Substitutions in a minibinder against riboflavin kinase

The target is riboflavin kinase from Micrococcales, possibly one domain of it: MRRLLAEGDVAAAGEILGRPHRVVGEVVHGEHRGRELGYPTANMSQDSLGILPADGVYAGWLVRRGLPEGHPDRRLPAAVSVGTNPTFDGVRRVLESYVLDRTDLDLYGEQVGVELVERIRPTLRFSSVDELLDAMSSDVERTRAVLGVTAP

The starting binder has 69 residues: FPFDFEYKSEEEMKEKLDELAEEIFKKIEERGIVDKKTILAMLPRALFGDNKKPYDEFSKIVKEFLKSR

Modelled complex:
């Protein structure tokens, strides 16, 4: 199990678990305190539970644990970024979810479960804006394909 | 991080961010990108990681762009 997650193979981990691997915790403002973007991103608290897989971009579901089952906004498709940032004490692991097709949600302070379905790609470096936009467009398209959702 | 981002003052930082944002927004429109809102939300982290000042300033530019749409 730990090796699959360390390699970024959340799909194989999910097959063993019989469900997607999940990271559970509170949505916070992350390390950029006092600045909220006003669109549907969710930074997970450092106190969140569940092993973070290898750095990269993942297709996943953001589950709003405070909403009742059956609520249309309880389980939302997301592109999920996992990153590792240096700190003075070592490293800080970051999980950030970008809910697709929504700009009307305020997720701050909610308890959520982030279900990781499949790794889209590892973290990459880009040499141009064109390469960046190509990769990000592909990330969203592949996320939709993995999750079986369509563009609005 | 895809770009080296250096500046000597907050004024220079804002000028460089305005130029970068203009290029990105222009290219998003030229390509007819359908998922632009999601991509725009992902940009500050993708470009600046944990580099707080340019991250925060670029996020403001993105937020204003989204409001005008």
């Amino acid at each position: 199990m730990r090796r699959l997650l360390a390699e970024g193979d959340v799909a194989a981990a999910g097959e063993i678990l019989g469900r997607p691997h999940r990271v559970v915790g509170e949505v916070v403002h992350g390390e950029h305190r006092g600045r909220e973007l006003g669109y549907p991103t969710a930074n997970m608290s450092q106190d969140s539970l569940g092993i973070l897989p290898a750095d990269g971009v993942y297709a996943g579901w953001l589950v709003r644990r405070g909403l009742p089952e059956g609520h249309p906004d309880r389980r939302l498709p997301a592109a999920v970024s996992v990153g590792t940032n240096p700190t003075f004490d070592g490293v800080r692991r970051v999980l950030e979810s970008y809910v697709l097709d929504r700009t009307d949600l305020d997720l701050y302070g909610e308890q959520v479960g982030v279900e990781l379905v499949e790794r889209i790609r590892p973290t990459l470096r880009f040499s141009s804006v064109d390469e960046l936009l190509d990769a990000m467009s592909s990330d969203v398209e592949r996320t939709r394909a993995v999750l079986g959702v369509t563009a609005p | 991080f895809p770009f080296d981002f250096e500046y000597k003052s907050e004024e220079e930082m804002k000028e460089k961010l305005d130029e970068l944002a203009e290029e990105i927004f222009k290219k998003i429109e030229e390509r007819g990108i359908v998922d632009k809102k999601t991509i725009l939300a992902m940009l500050p982290r993708a470009l600046f990681g944990d580099n707080k000042k340019p991250y925060d300033e670029f996020s403001k530019i993105v937020k204003e762009f989204l409001k005008s749409r």

The site includes a target helix bearing Val129, Leu132, Leu133, Met136 and Val140, strands carrying Glu96 and Tyr98, and loops that include Leu37 and Tyr39. The binder meets it with three helices and adjoining loops. Every structure and binding effect described here is predicted by computation, not measured. Each mutant is built on the best design so far, the template, and compared with it.

What does Ile33Leu + Asp35Leu + Ser59Gln + Val62Ile do? Predicted affinity falls. In the loop after the binder's first helix, Asp35 forms a salt bridge with target Arg144, which leucine cannot do. That is a plausible cost, though Leu33 also loses a faint contact and Ile62 moves from target Tyr39 to Leu37.

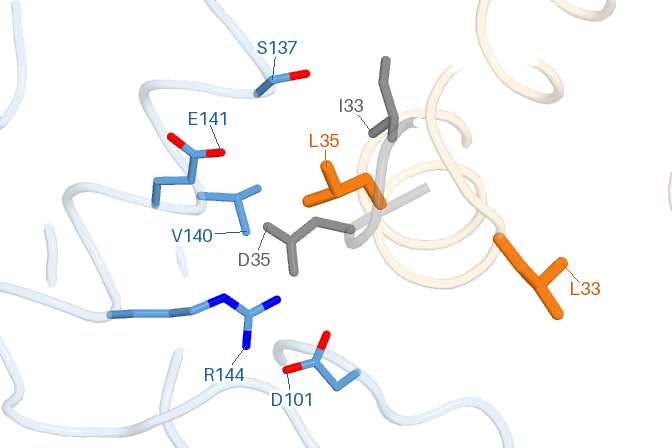
Asp35Leu and Ile33Leu near target Ser137, Val140 and Arg144, with old side chains gray, new ones orange and target residues blue. Here and below, any dashes link polar atoms that lie close in one sampled model; only those that persist from model to model count as bonds in the text.

How does Pro2Thr + Ile39Met + Met42Leu + Pro44Thr fare? It is disfavored by the calculation. In the binder's second helix, Met39 exchanges target Ser137 for Leu133, while Leu42 retains target Tyr98 and Met136. Thr2 gains backbone hydrogen bonds, but the whole binder shifts, so no single cause stands out.

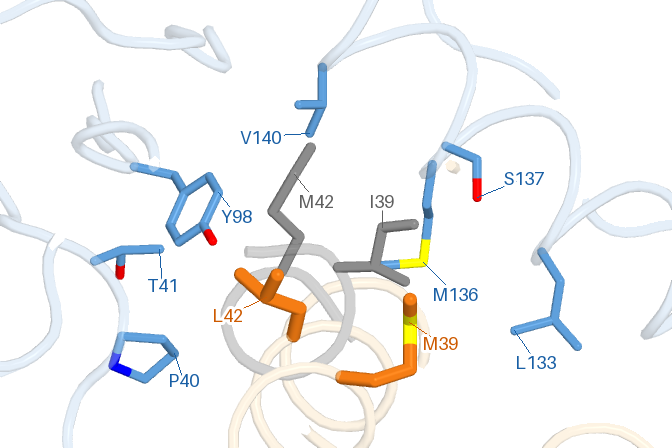
Met42Leu and Ile39Met with target Tyr98, Leu133, Met136 and Ser137.

And Pro2Gly + Met42Trp? The pair is computed to be unfavorable. The large indole keeps methionine's partners and also reaches target Val57, Ala79 and Asp139, while Gly2 hydrogen-bonds to the backbone of target Phe126. These gains do not explain the result; more contact need not mean a better fit.

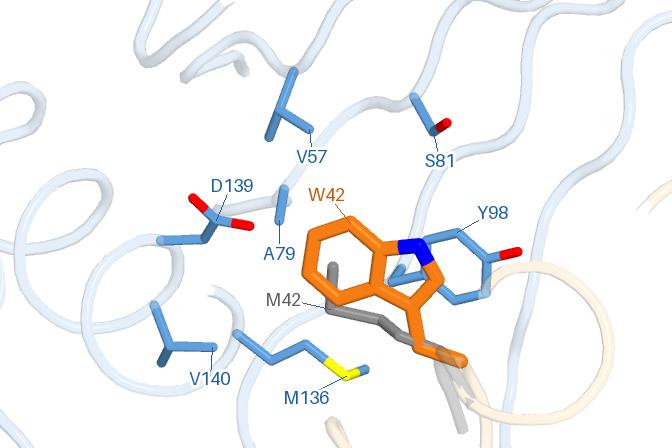
Met42Trp among target Val57, Ala79, Tyr98, Met136 and Asp139.

What follows from Met42Val + Ala46Gly + Leu47Ala + Gly49Ala? Predicted affinity falls sharply. Val42 still meets target Tyr98 and Met136, but Ala47 no longer reaches target Leu132, Gly46 loses its light contacts, and position 49 gives up a backbone hydrogen bond to target His32. Thinner hydrophobic packing along the second helix may be responsible, and glycine also tends to destabilize helices.

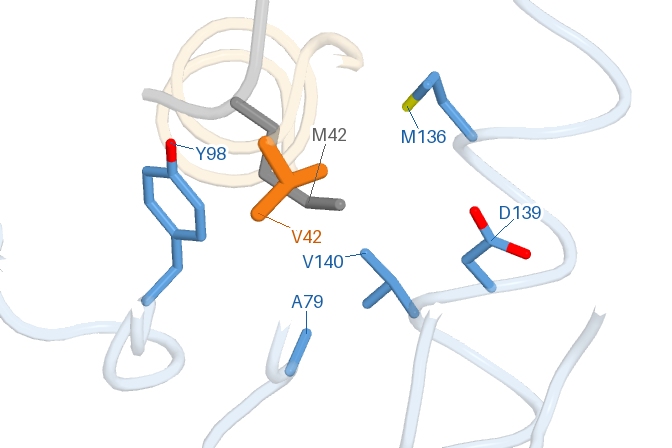
Met42Val beside target Tyr98 and Met136.

What about Tyr55Phe + Val62Tyr, in the third helix? The calculation disfavors it. Phe55 lacks the hydroxyl but still rests on target His32. The bulkier Tyr62 lies against target Leu37 instead of Tyr39, and binder Leu66 loses Tyr39 too, which may account for the decline.

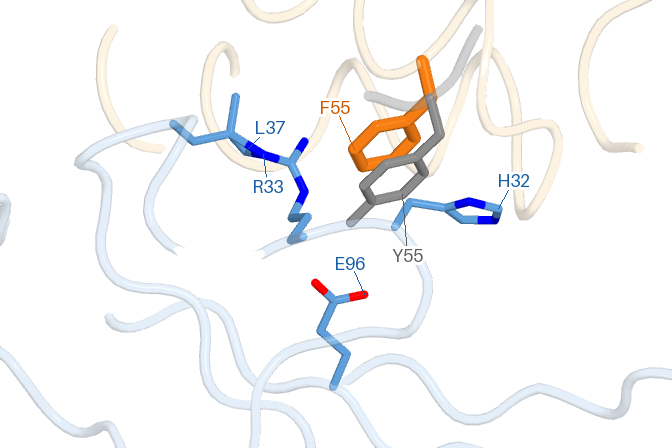
Tyr55Phe near target His32 and Glu96.

Where does Tyr55Ala + Leu66Pro lead? To a fall in predicted affinity. Ala55 leaves target His32, and Pro66 leaves target Tyr39. Proline also interrupts helical hydrogen bonding, so either lost packing or a frayed helix end could matter.

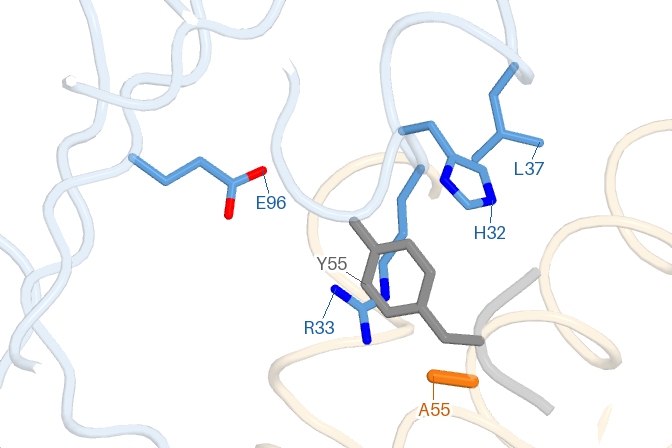
Tyr55Ala near target His32 and Glu96.

How is Asp35Asn + Leu47Phe judged? It is computed to be strongly unfavorable. Phe47 still contacts target Leu132, but neutral Asn35 loses both the bridge to target Arg144 and the packing against Val140. The charge may matter, although the larger ring at 47 could also fit poorly.

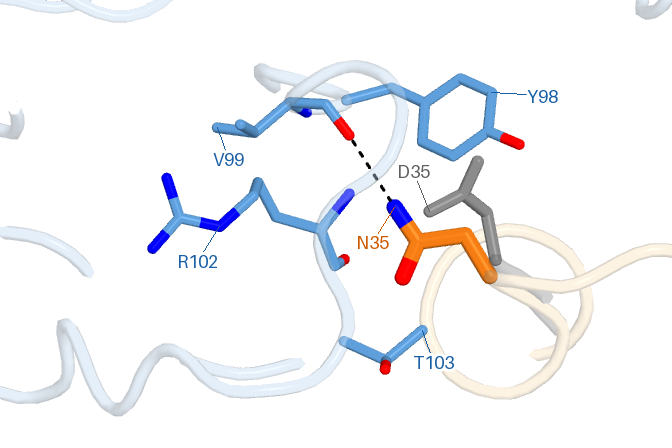
Asp35Asn near target Tyr98, Val99, Arg102 and Thr103, with the old binder laid onto the new pose.

What happens with Leu40Ala + Val62Ala? Predicted affinity is essentially unchanged, and the template stays. Binder Leu40 only grazes target Tyr39, as does its replacement, while Val62's packing on that ring dwindles to a touch. Neither side chain seems to bear much load.

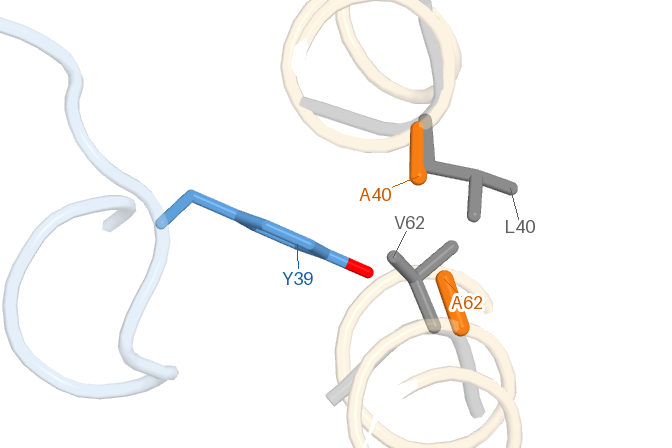
Val62Ala and Leu40Ala beside target Tyr39.

What comes of Asp35Asn + Thr38Phe + Ala41Glu + Leu47Arg? This mutant is heavily disfavored by the calculation. Phe38 reaches target Ala79 and Tyr98, and Glu41 stays on target Tyr39, but the binder shifts. The bridge to target Arg144 disappears again, and charged Arg47 abandons hydrophobic target Leu132. Both losses are plausible causes.

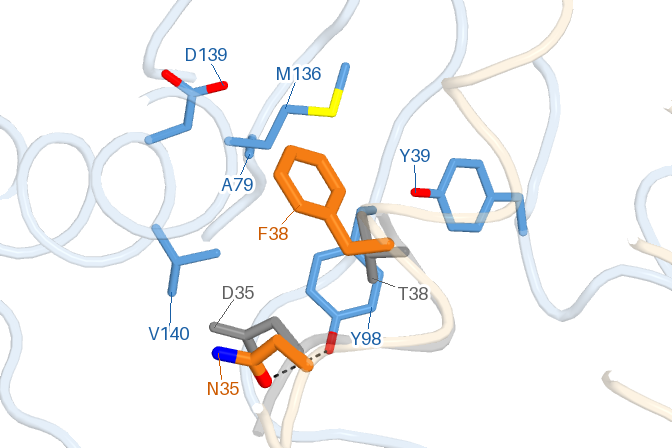
Thr38Phe and Asp35Asn near target Ala79, Tyr98 and Val140, with the old binder laid onto the new pose.

How about Leu47Gln + Asp56Glu? Predicted affinity falls. Gln47 still reaches target Leu132, but a polar amide is probably a poorer partner for it than leucine. In the third helix, Glu56 also gives up aspartate's contact with target Arg35, merely brushing His32 and Glu36.

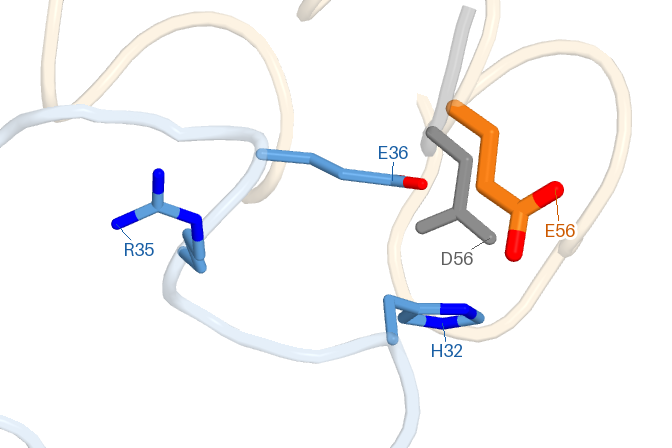
Asp56Glu near target His32, Arg35 and Glu36.

What is the effect of Glu23Arg + Lys52Tyr? It is computed to be unfavorable. In the first helix, Arg23 keeps little of glutamate's contact with target Val129. In the third, Tyr52 adds target Glu31 to its contact with His32, but removes a positive charge near that acid. The contacts give no clear explanation.

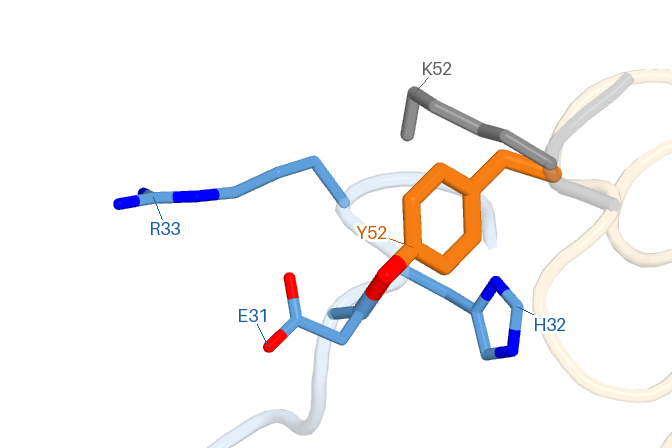
Lys52Tyr beside target Glu31, His32 and Arg33.

And Leu40Ala + Gly49Pro? The calculation favors this mutant, which becomes the template. Ala40 makes no lasting contact, and Pro49 trades the hydrogen bond to target His32 for a light touch on Asn85. Meanwhile binder Phe1 and Phe3 gain packing on the target loop from Arg125 to Ser128. Since Leu40Ala appeared earlier in a neutral pair, proline stiffening the loop after the second helix is an attractive explanation, though it is never tested alone.

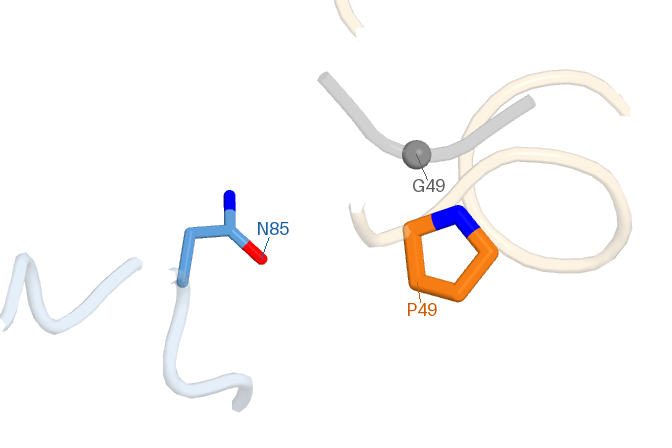
Gly49Pro beside target Asn85.

What does Arg31Glu + Ile33Phe + Asp35Tyr + Ile39Ala bring? A steep fall in predicted affinity. Binder Arg31, in the first helix, bridges target Asp130 and Asp134; glutamate instead puts a like charge beside Asp130. Tyr35 loses target Arg144, Ala39 loses target Ser137, Phe33 finds no steady partner, and the binder shifts. Broken charge pairing probably contributes.

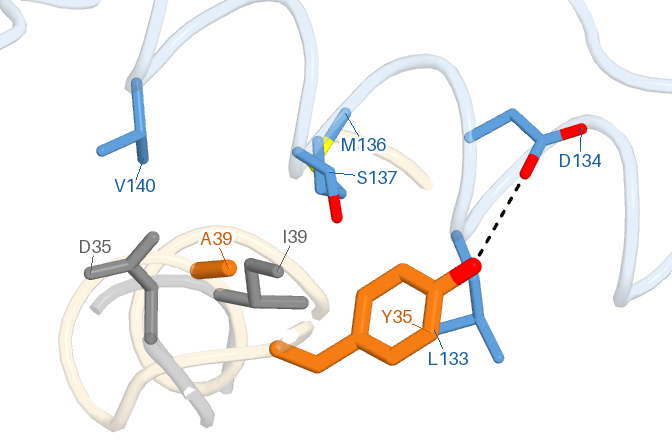
Asp35Tyr and Ile39Ala near target Leu133, Met136, Ser137 and Val140, with the old binder laid onto the new pose.

How does Phe1Ser + Thr38Ile + Asp50His + Lys53Asp compare? Predicted affinity rises, and all four substitutions enter the template. Where Thr38 only skims the target, Ile38 packs against its Tyr39, Tyr98, Leu100 and Val140, a greasy patch that suits a hydrocarbon side chain. His50 improves on aspartate's faint contacts, hydrogen-bonding to the backbone of target Thr84 and resting on Pro86. Ser1 swaps packing for a hydrogen bond to the backbone of target Phe126, and Asp53 makes no steady contact. The credit cannot be divided among them.

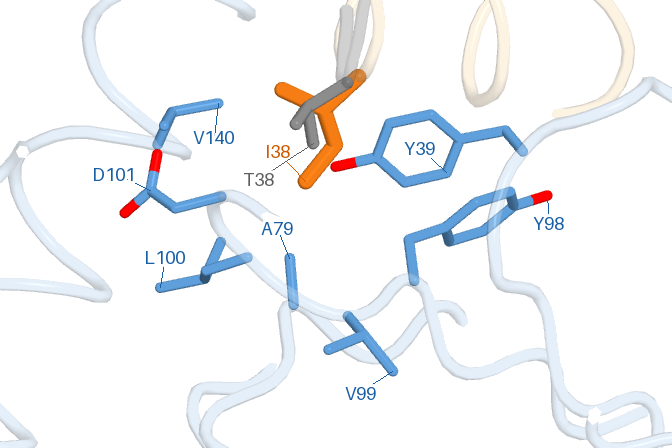
Thr38Ile among target Tyr39, Tyr98, Leu100 and Val140.

What about Glu23Lys + Val34Lys? The calculation finds no real difference, so the template is kept. Lys23 loosens the contact with target Val129, and Lys34, at a previously uninvolved loop position, brings a like charge near target Arg144. Both look like drawbacks, yet together they are tolerated.

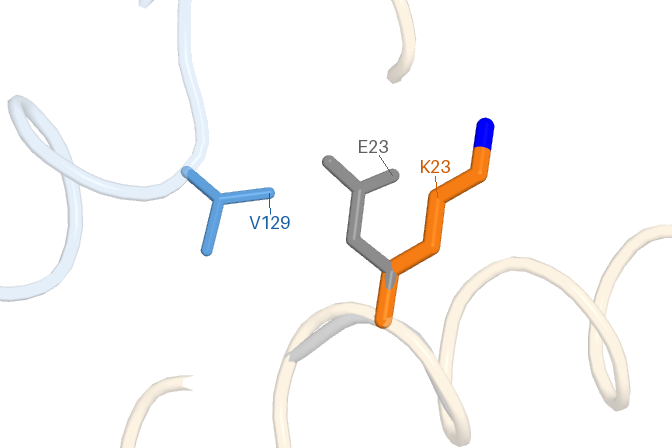
Glu23Lys beside target Val129.

What does Glu6Asn + Tyr55Lys do? Predicted affinity holds about level, and neither substitution is kept. Binder position 6 stays off the target. In this template, Tyr55 lies against target Glu31 and hydrogen-bonds to Glu96; lysine instead forms a salt bridge with Glu31 and a hydrogen bond to Asn85. One set of polar contacts seems to replace the other.

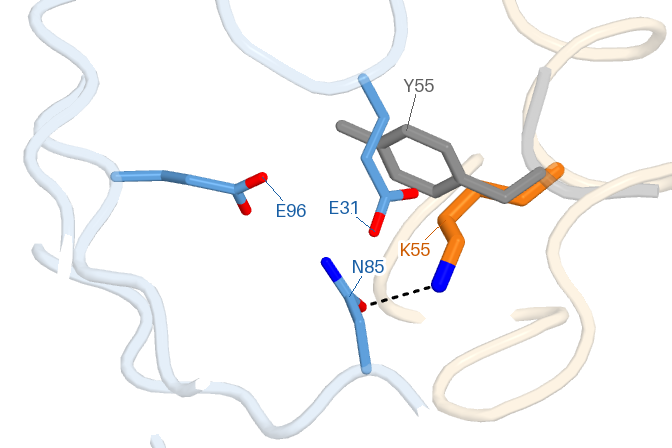
Tyr55Lys with target Glu31, Asn85 and Glu96.

The best design therefore carries Phe1Ser + Thr38Ile + Leu40Ala + Gly49Pro + Asp50His + Lys53Asp. Its predicted affinity is far above that of the start, and its interface is modelled with confidence: SPFDFEYKSEEEMKEKLDELAEEIFKKIEERGIVDKKIIAAMLPRALFPHNKDPYDEFSKIVKEFLKSR

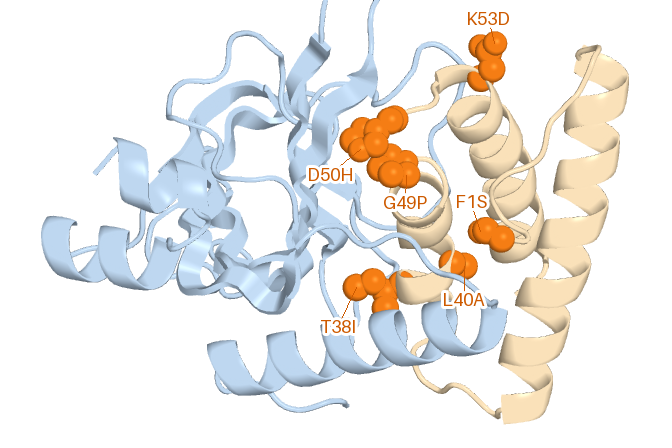
The final complex, with the target pale blue, the binder pale orange and side chains that differ from the start as orange spheres.

So what does this target want? The predictions favor a hydrophobic second helix with moderately sized side chains: binder Ile38 and Met42 against target Tyr98, Ile39 and Leu43 against target Met136, and Leu47 against target Leu132. Binder Phe3 adds an aromatic ring against target Val129 and Leu132.

Around that core they favor complementary charges: binder Lys27 and Arg31 facing target Asp130 and Asp134, binder Asp35 facing target Arg144, and binder Arg45 facing target Glu96. Proline at binder position 49 and histidine at 50 belong to the favored combinations. Position 40 tolerates alanine, and 55 accepts tyrosine or lysine, both able to make polar contacts.

The predictions argue against removing the acid at 35, reversing the charge at 31, or replacing Met42 or Leu47, since every mutant that does so is disfavored. Those substitutions always come with others, so the warnings rest on patterns and chemistry rather than on isolated effects.